The starting design is a 67-residue minibinder that lays two helices against its target, a MOSC domain-containing protein from Paracoccus.

Target: MSIRLALIRRHPVKSVGGEGLERVHLTPARRLPGDREWAILTESGERLALASQTEGAPDRWLPKSAFLRGVLSPAVQAVEGGWQDGRLTLRHPSQGSLSIDPETEGQLLIDWLRPLWPADAAPPTRLVRGAAIWTDQKWPWISILSLDSLQDLENRLGRPLGTHRWRANLWIEGASPFAERDWMGRVIRIGAAELRVTDHVGRCDATSADTSTGTRDGDMVADLRRLYGHTQFGIFAEVVTGAEIRIQDEVLP

Starting binder: QDNEDYFLEELQELLEYFREMMSELMRSGSADPSSARHFPSEFAEFLAEFMKEFGLDPDDLFDFFDF

In silico complex, binder last:
């Protein structure tokens, strides 16, 4: 019948974990609150950051290659979880559960993740906070994906993919497959919030991991190119009018 | 081939970062000249590690950049 908001997802740590929300307040020109607020520097990334630092210098922009990225480890893609009672609470099939205060116990996360990280990649070294410097693109955009588009992709591949590998913020339902691609440049409404659709989301090999097992299950970039002629899935949007949004809110393209 | 496109995008970002940092350090380098002298070597080591992550030989950097 109508298009509606099906899922809201927040990813407090870049590349690690994720949680469902029932509601969230969107603010103009800002990302989803609390999304990718934390990231994990690699050993080489930390050396790079320190080499440019002067006493009293402000936080500096760092390239995404200075941090742990899911593309380097399918195993990390199987981490799930988020905030519980003020603590970052994570689960993994082979590592069990972890509950930490990221302000003071970041090393526990680093130690917990290390067995999941490739031996030939720069190892994780430090959990850091800094929302503006942790995104894969410089704009304060929110990702919106369609369950109908996902169903089309799953049908063509002949297997389930799930929603978690995409690390999206908002999932919508009730549109024809890939209808959201036609919204480029429009202002759409989700509940009382208004968002301008800004760009397509380009995909990398991190989406080739099965998030229930932490193992590679295909070649998503190659599959997208073969099936659709591009390597995109989902759209970005910028919040223009802020409001609280909730699961089941109507989406008006 | 698909990993090559991703590698080139990250490499371009990394080179832009280098250019921006050198520009900033040169403008403010008299306040802490030690940082301006050490950053290029730390960047070169970072770039070598980055290339290894994509299965490339760091020794090919000189051929790649036409030194």
């Amino acid at each position: 019948m109508s298009i509606r908001l099906a899922l809201i997802r927040r990813h407090p740590v870049k590349s690690v974990g994720g949680e469902g929300l029932e509601r969230v307040h969107l603010t103009p020109a800002r990302r989803l609150p609390g999304d990718r607020e934390w990231a994990i520097l690699t050993e080489s990334g930390e050396r790079l950051a320190l080499a440019s630092q002067t006493e009293g210098a402000p936080d500096r922009w760092l390239p995404k290659s200075a941090f742990l990225r899911g593309v380097l480890s399918p195993a990390v893609q199987a981490v799930e979880g988020g905030w519980q009672d003020g603590r970052l609470t994570l689960r993994h099939p082979s590592q069990g559960s972890l509950s930490i205060d990221p302000e003071t116990e970041g090393q526990l996360l680093i130690d917990w993740l290390r067995p999941l990280w490739p031996a030939d990649a720069a190892p994780p070294t430090r959990l850091v906070r800094g929302a503006a410097i942790w995104t894969d693109q410089k704009w304060p955009w929110i990702s919106i994906l369609s369950l109908d588009s996902l169903q089309d992709l799953e049908n063509r591949l002949g297997r389930p993919l799930g929603t978690h590998r995409w690390r999206a913020n908002l999932w919508i339902e009730g549109a024809s497959p890939f209808a959201e691609r036609d919204w480029m440049g429009r202002v759409i409404r989700i509940g009382a919030a208004e968002l301008r659709v800004t760009d397509h989301v380009g995909r990398c090999d991190a989406t080739s991991a099965d998030t229930s097992t932490g193992t590679r299950d295909g070649d998503m970039v190659a599959d997208l190119r073969r099936l659709y002629g591009h390597t995109q899935f989902g759209i970005f949007a910028e919040v223009v009018t802020g409001a609280e949004i909730r699961i089941q809110d109507e989406v008006l393209p | 081939q698909d990993n090559e496109d991703y590698f080139l995008e990250e490499l371009q970002e990394l080179l832009e970062y280098f250019r921006e940092m050198m520009s900033e350090l040169m403008r403010s380098g008299s306040a802490d000249p030690s940082s301006a002298r050490h950053f290029p070597s730390e960047f070169a080591e970072f770039l070598a590690e980055f290339m290894k992550e994509f299965g490339l030989d760091p020794d090919d950097l000189f051929d790649f950049f036409d030194f």

On the binder's first helix, Leu14 and Tyr17 meet the target loop around Pro63, while glutamates pair with target Arg60, Lys64 and Arg69. On the second, Phe39, Phe43 and Phe46 gather around target Leu48. All structures and binding effects here are computed and have not been tested experimentally. Each step alters the parent, the best design so far.

## Step 1: Asp2 and Phe39

Is asparagine in place of Asp2, with arginine in place of Phe39, enhancing, neutral or detrimental for affinity?

Prediction: Strongly detrimental. No reliable binding pose emerges. In the parent, Asp2 pairs with target Arg225, and Phe39 covers target Leu48, Ala51 and Ser52. Disrupting either could be responsible.

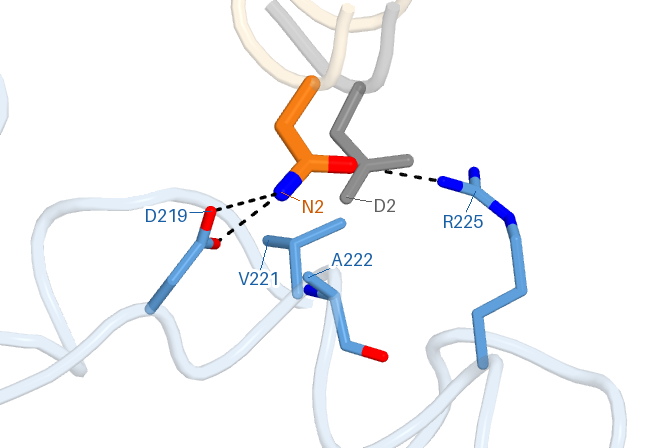
Asparagine in place of Asp2 near target Asp219 and Arg225, with the old side chain gray, the new orange and target residues blue. Each close-up shows one of several predicted models, with close polar atoms joined by dashes; the text counts only contacts that most of the models share.

## Step 2: Leu14 and Phe46

Would arginine in place of both Leu14 and Phe46 be a gain or a loss for binding?

Prediction: A large loss. The variant cannot be confidently placed. Leu14 ordinarily touches target Pro63, and Phe46 nestles among target Gly45, Leu48 and Ala66, surroundings that probably accommodate charge poorly.

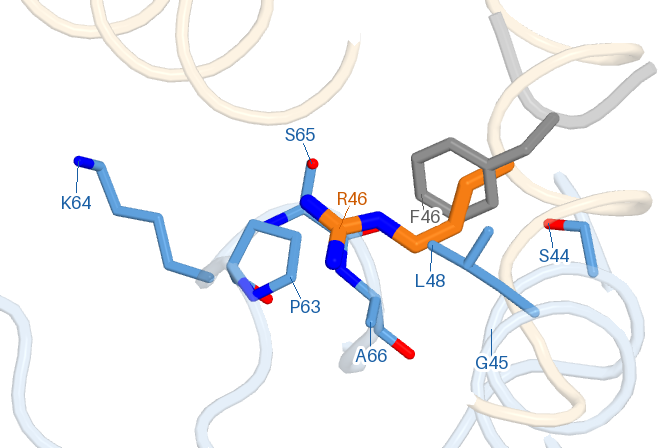
Arginine in place of Phe46, overlaid on the parent's pose near target Leu48 and Ala66.

## Step 3: Leu14 and Phe43

Does glutamine in place of Leu14, with glutamate in place of Phe43, make a stronger binder?

Prediction: No, much weaker. Its placement is uncertain, perhaps because polar groups replace the nonpolar partners of target Pro63 and Leu48.

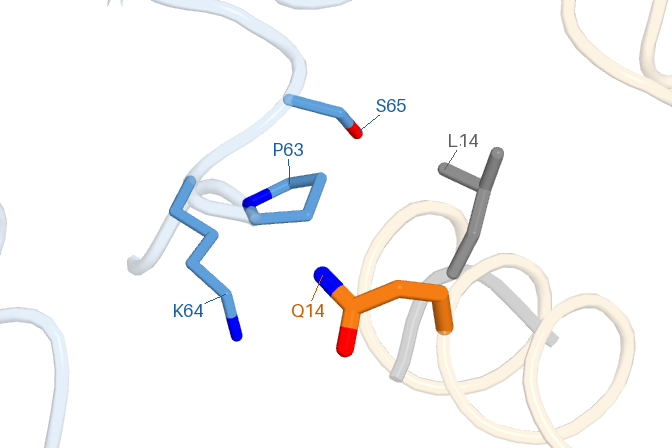
Glutamine in place of Leu14, overlaid on the parent's pose near target Pro63.

## Step 4: Met21

Is threonine in place of Met21 enhancing, neutral or detrimental?

Prediction: Enhancing. Like methionine, threonine touches target Ser52 and Arg60, but it also hydrogen-bonds to that arginine. This may outweigh the salt bridges lost from binder Glu24 and Glu42 to target Arg60 and Arg47. Thr21 is carried forward.

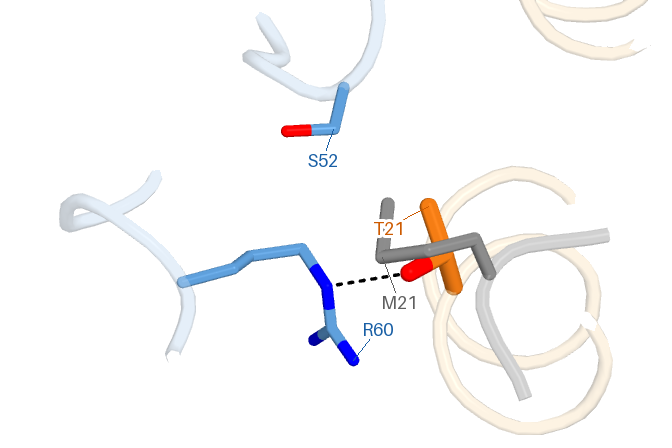
Threonine in place of Met21 beside target Ser52 and Arg60.

## Step 5: Asp2

Would serine in place of Asp2 be a gain or a loss?

Prediction: Neither one. Serine replaces a like-charge encounter with target Asp219 by a hydrogen bond, but gives up the salt bridge to target Arg225. These effects may cancel, and the parent stays.

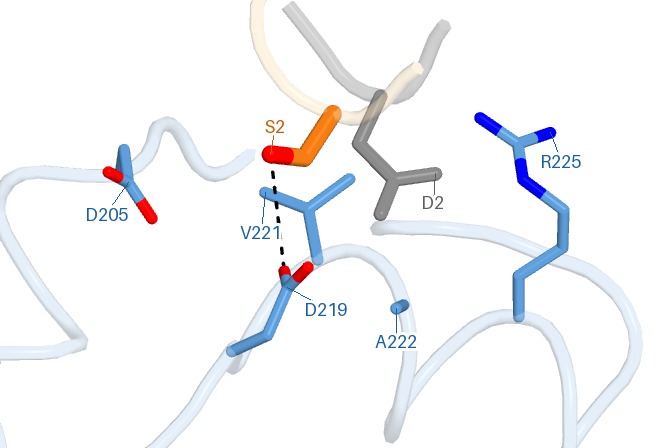
Serine in place of Asp2 near target Asp219, Val221 and Arg225.

## Step 6: Tyr17 and Glu49

Does methionine in place of Tyr17, with glutamine in place of Glu49, strengthen binding?

Prediction: No, it is far weaker. No convincing complex results. The parent's Glu49 only grazes the target, whereas Tyr17 lies against target Leu48, Trp61, Leu62 and Pro63, so losing the ring is the likelier cause.

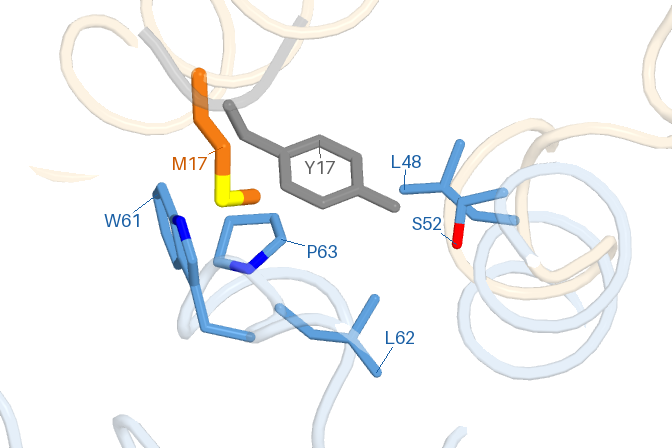
Methionine in place of Tyr17, overlaid on the parent's pose near target Leu48 and Trp61.

## Step 7: Glu9, Glu24, Leu25 and Phe43

How would you classify tyrosine in place of Glu9 and Phe43, tryptophan in place of Glu24 and threonine in place of Leu25?

Prediction: Strongly detrimental. In the parent, Phe43 touches target Leu48 and Glu24 touches target Arg60, while the other two are peripheral. Without a dependable pose, the contacts cannot identify the cause.

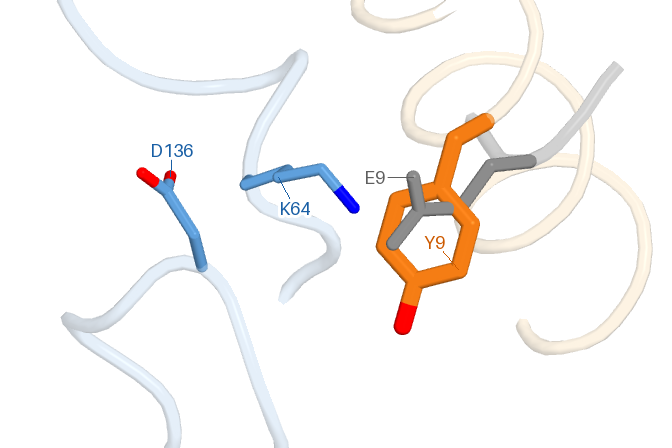
Tyrosine in place of Glu9, overlaid on the parent's pose near target Lys64 and Asp136.

## Step 8: Asp2 and Tyr17

Would serine in place of Asp2, with phenylalanine in place of Tyr17, be a gain or a loss?

Prediction: A gain. Phenylalanine keeps the ring's contacts and rests against target Ser52, to which tyrosine hydrogen-bonds. Ser2 again bonds to target Asp219. Since serine alone is neutral, the gain probably depends on phenylalanine, which may better suit this largely nonpolar patch. Both are kept.

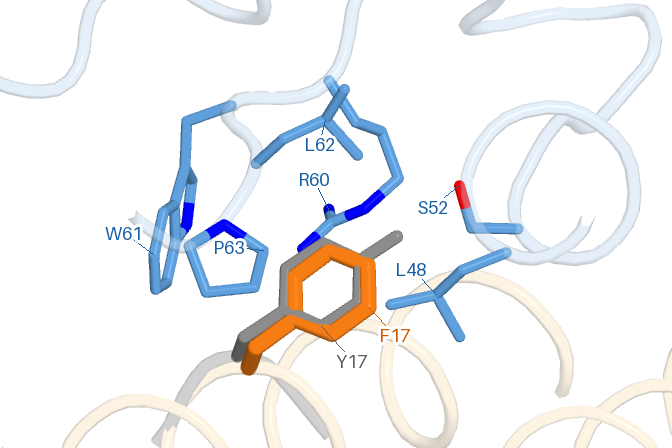
Phenylalanine in place of Tyr17 among target Leu48, Ser52, Trp61 and Pro63.

## Step 9: Asp5, Ser35, Phe50 and Phe64

Is the binder stronger with glutamate in place of Asp5, lysine in place of Ser35, leucine in place of Phe50 and tyrosine in place of Phe64?

Prediction: Yes, stronger. Where serine only brushes the target, the longer Lys35 hydrogen-bonds to the backbone of target Leu50 and Gln53. Binder Leu50 retains contact with target Ser65, Glu5 loses the bridge to target Arg225, and Tyr64 has no lasting contact. All four are kept, though none can be credited alone.

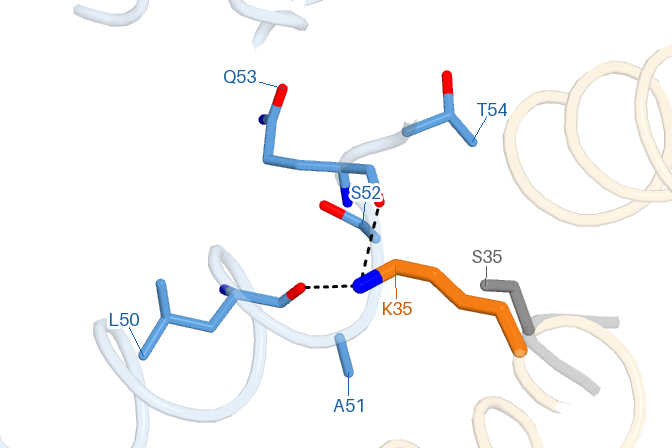
Lysine in place of Ser35 near target Leu50 and Gln53.

## Step 10: Glu10 and Phe46

Is lysine in place of Glu10, with leucine in place of Phe46, enhancing, neutral or detrimental?

Prediction: Highly detrimental. The binder finds no clear position. Lysine may repel target Arg69, Glu10's salt-bridge partner, and leucine may underfill the ring's site beside target Leu48.

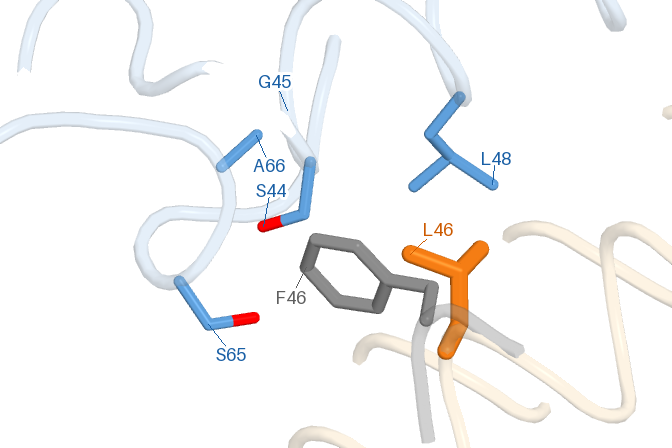
Leucine in place of Phe46, overlaid on the parent's pose near target Gly45 and Leu48.

## Step 11: Glu13, Glu24, Leu25 and Phe46

Would arginine in place of Glu13, glutamine in place of Glu24 and Leu25, and histidine in place of Phe46 bring a gain or a loss?

Prediction: A large loss. The pose is unresolved. Plausible causes include reversing the charge that pairs Glu13 with target Lys64 and putting a more polar ring beside target Leu48.

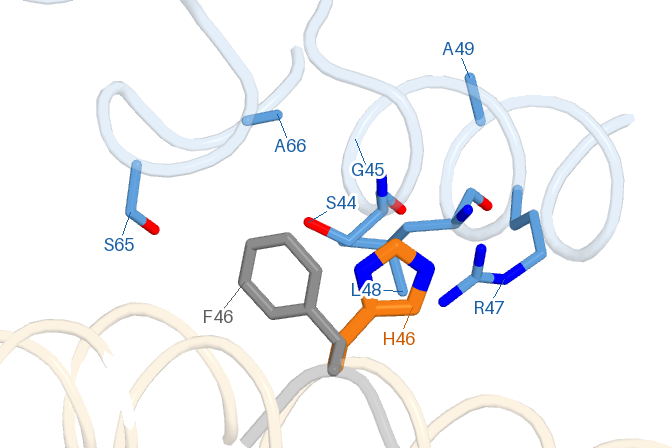
Histidine in place of Phe46, overlaid on the parent's pose near target Leu48 and Ala66.

## Step 12: Glu10

Does glutamine in place of Glu10 make a stronger binder?

Prediction: No, much weaker. This substitution alone leaves no trustworthy pose. Glutamine has nearly glutamate's shape but lacks its charge, suggesting that the salt bridge to target Arg69 matters greatly.

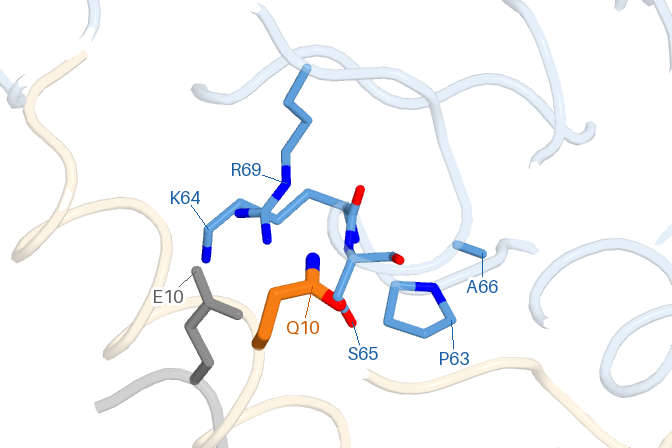
Glutamine in place of Glu10, overlaid on the parent's pose near target Lys64 and Arg69.

## Step 13: Leu25 and Lys35

How would you classify methionine in place of Leu25 with arginine in place of Lys35?

Prediction: Neutral. Methionine makes fuller contact with target Ser52, while arginine keeps the backbone bond to target Gln53 but loses that to target Leu50. The trade appears even, and neither is kept.

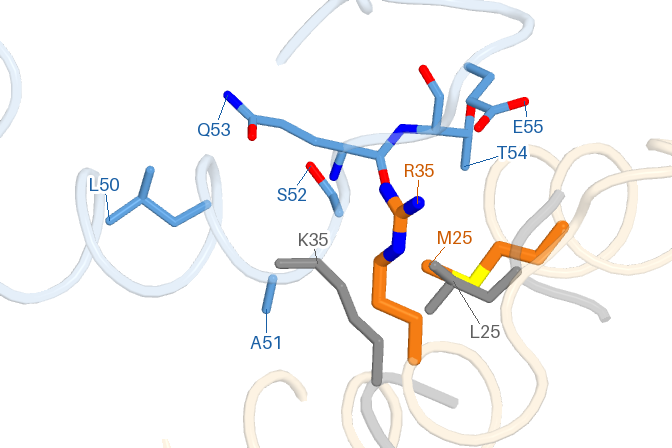
Arginine in place of Lys35 and methionine in place of Leu25 near target Ser52 and Gln53.

## Step 14: Glu20, Glu24, Leu25 and His38

Would alanine in place of Glu20, phenylalanine in place of Glu24 and His38, and methionine in place of Leu25 be a gain or a loss?

Prediction: A large loss. Phe24 and Met25 add packing around target Thr54, and Phe38 finds no steady partner. However, Glu20's salt bridge to target Arg60 and hydrogen bond to target Trp61 disappear, as does Glu13's bridge to target Lys64. The added packing apparently cannot compensate.

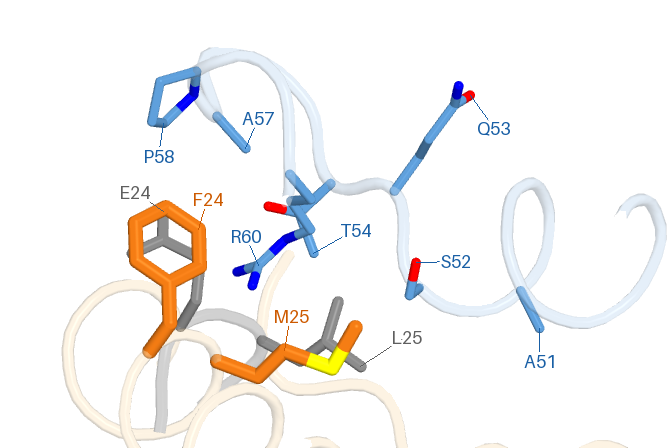
Phenylalanine in place of Glu24 and methionine in place of Leu25 near target Thr54 and Pro58.

## Step 15: Pro40 and Glu49

Is the binder stronger with lysine in place of Pro40 and glutamine in place of Glu49?

Prediction: Yes, stronger. Unlike the parent's glutamate, Gln49 hydrogen-bonds to the backbone of target Asp120 and touches target Ala122, although binder Lys35 loses its contacts. Position 40 has no steady target partner, but removing proline may stabilize the helix. Either substitution could contribute, and both are kept.

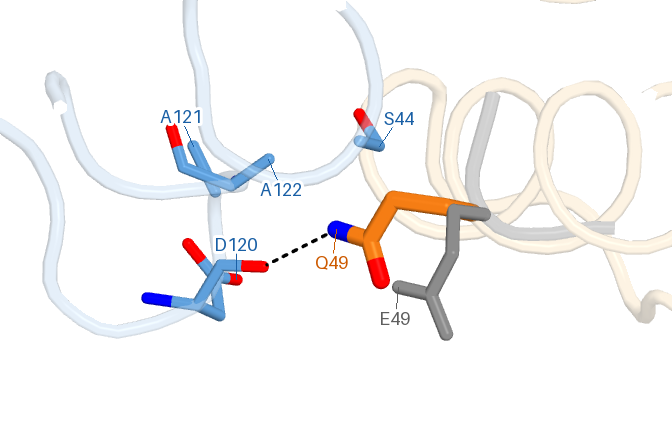
Glutamine in place of Glu49 near target Asp120 and Ala122.

## Step 16: Tyr6, Glu16, Glu42 and Phe46

Is leucine in place of Tyr6 and Phe46, with glutamine in place of Glu16 and tryptophan in place of Glu42, enhancing, neutral or detrimental?

Prediction: Strongly detrimental. No credible pose remains. The variant gives up salt bridges to target Lys138 and Arg47, plus rings against target Asp205 and Leu48, and any of these could matter.

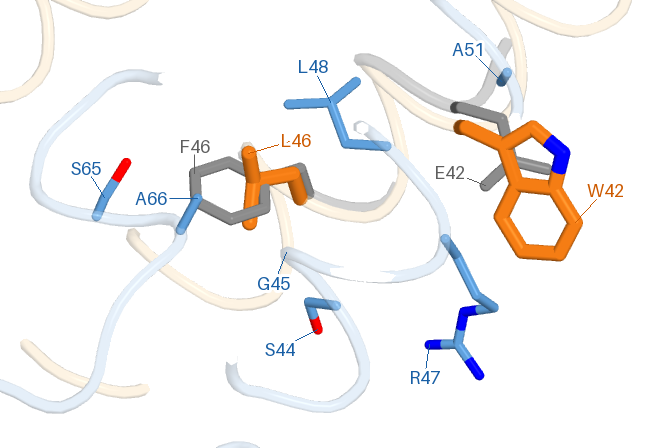
Leucine in place of Phe46 and tryptophan in place of Glu42 near target Arg47 and Leu48.

## What the predictions favor

The best design comes from step 15 and is predicted to bind far better than the start. It carries Ser2, Glu5, Phe17, Thr21, Lys35, Lys40, Gln49, Leu50 and Tyr64.

Final binder: QSNEEYFLEELQELLEFFRETMSELMRSGSADPSKARHFKSEFAEFLAQLMKEFGLDPDDLFDYFDF

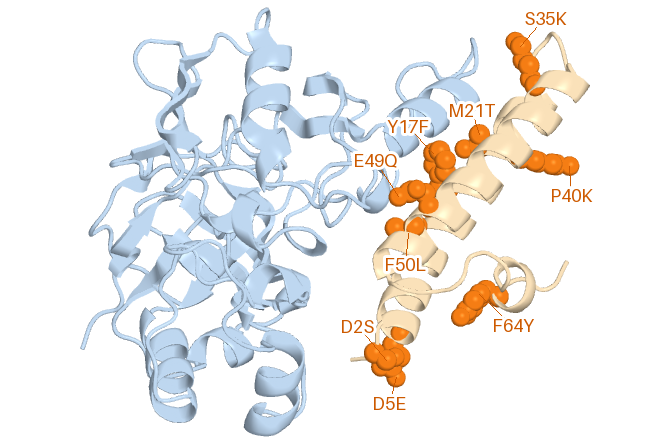
The final complex, with the target pale blue, the binder pale orange and substituted side chains as orange spheres.

The predictions favor a nonpolar center, with binder Leu14, Phe17, Phe39, Phe43 and Phe46 covering the region around target Leu48, Ala51 and Pro63. Every variant replacing Phe46 fares much worse, though always with other substitutions present.

Around this center, they favor acidic side chains facing the target's basic ones: binder Glu10, Glu13 and Glu20 opposite target Arg69, Lys64 and Arg60. The evidence is clearest for Glu10. A small hydrogen-bonding threonine suits position 21, and glutamine may suit position 49. The predictions argue against putting polar or charged groups into the center, removing its aromatic rings, or trading these glutamates for extra packing at the edge.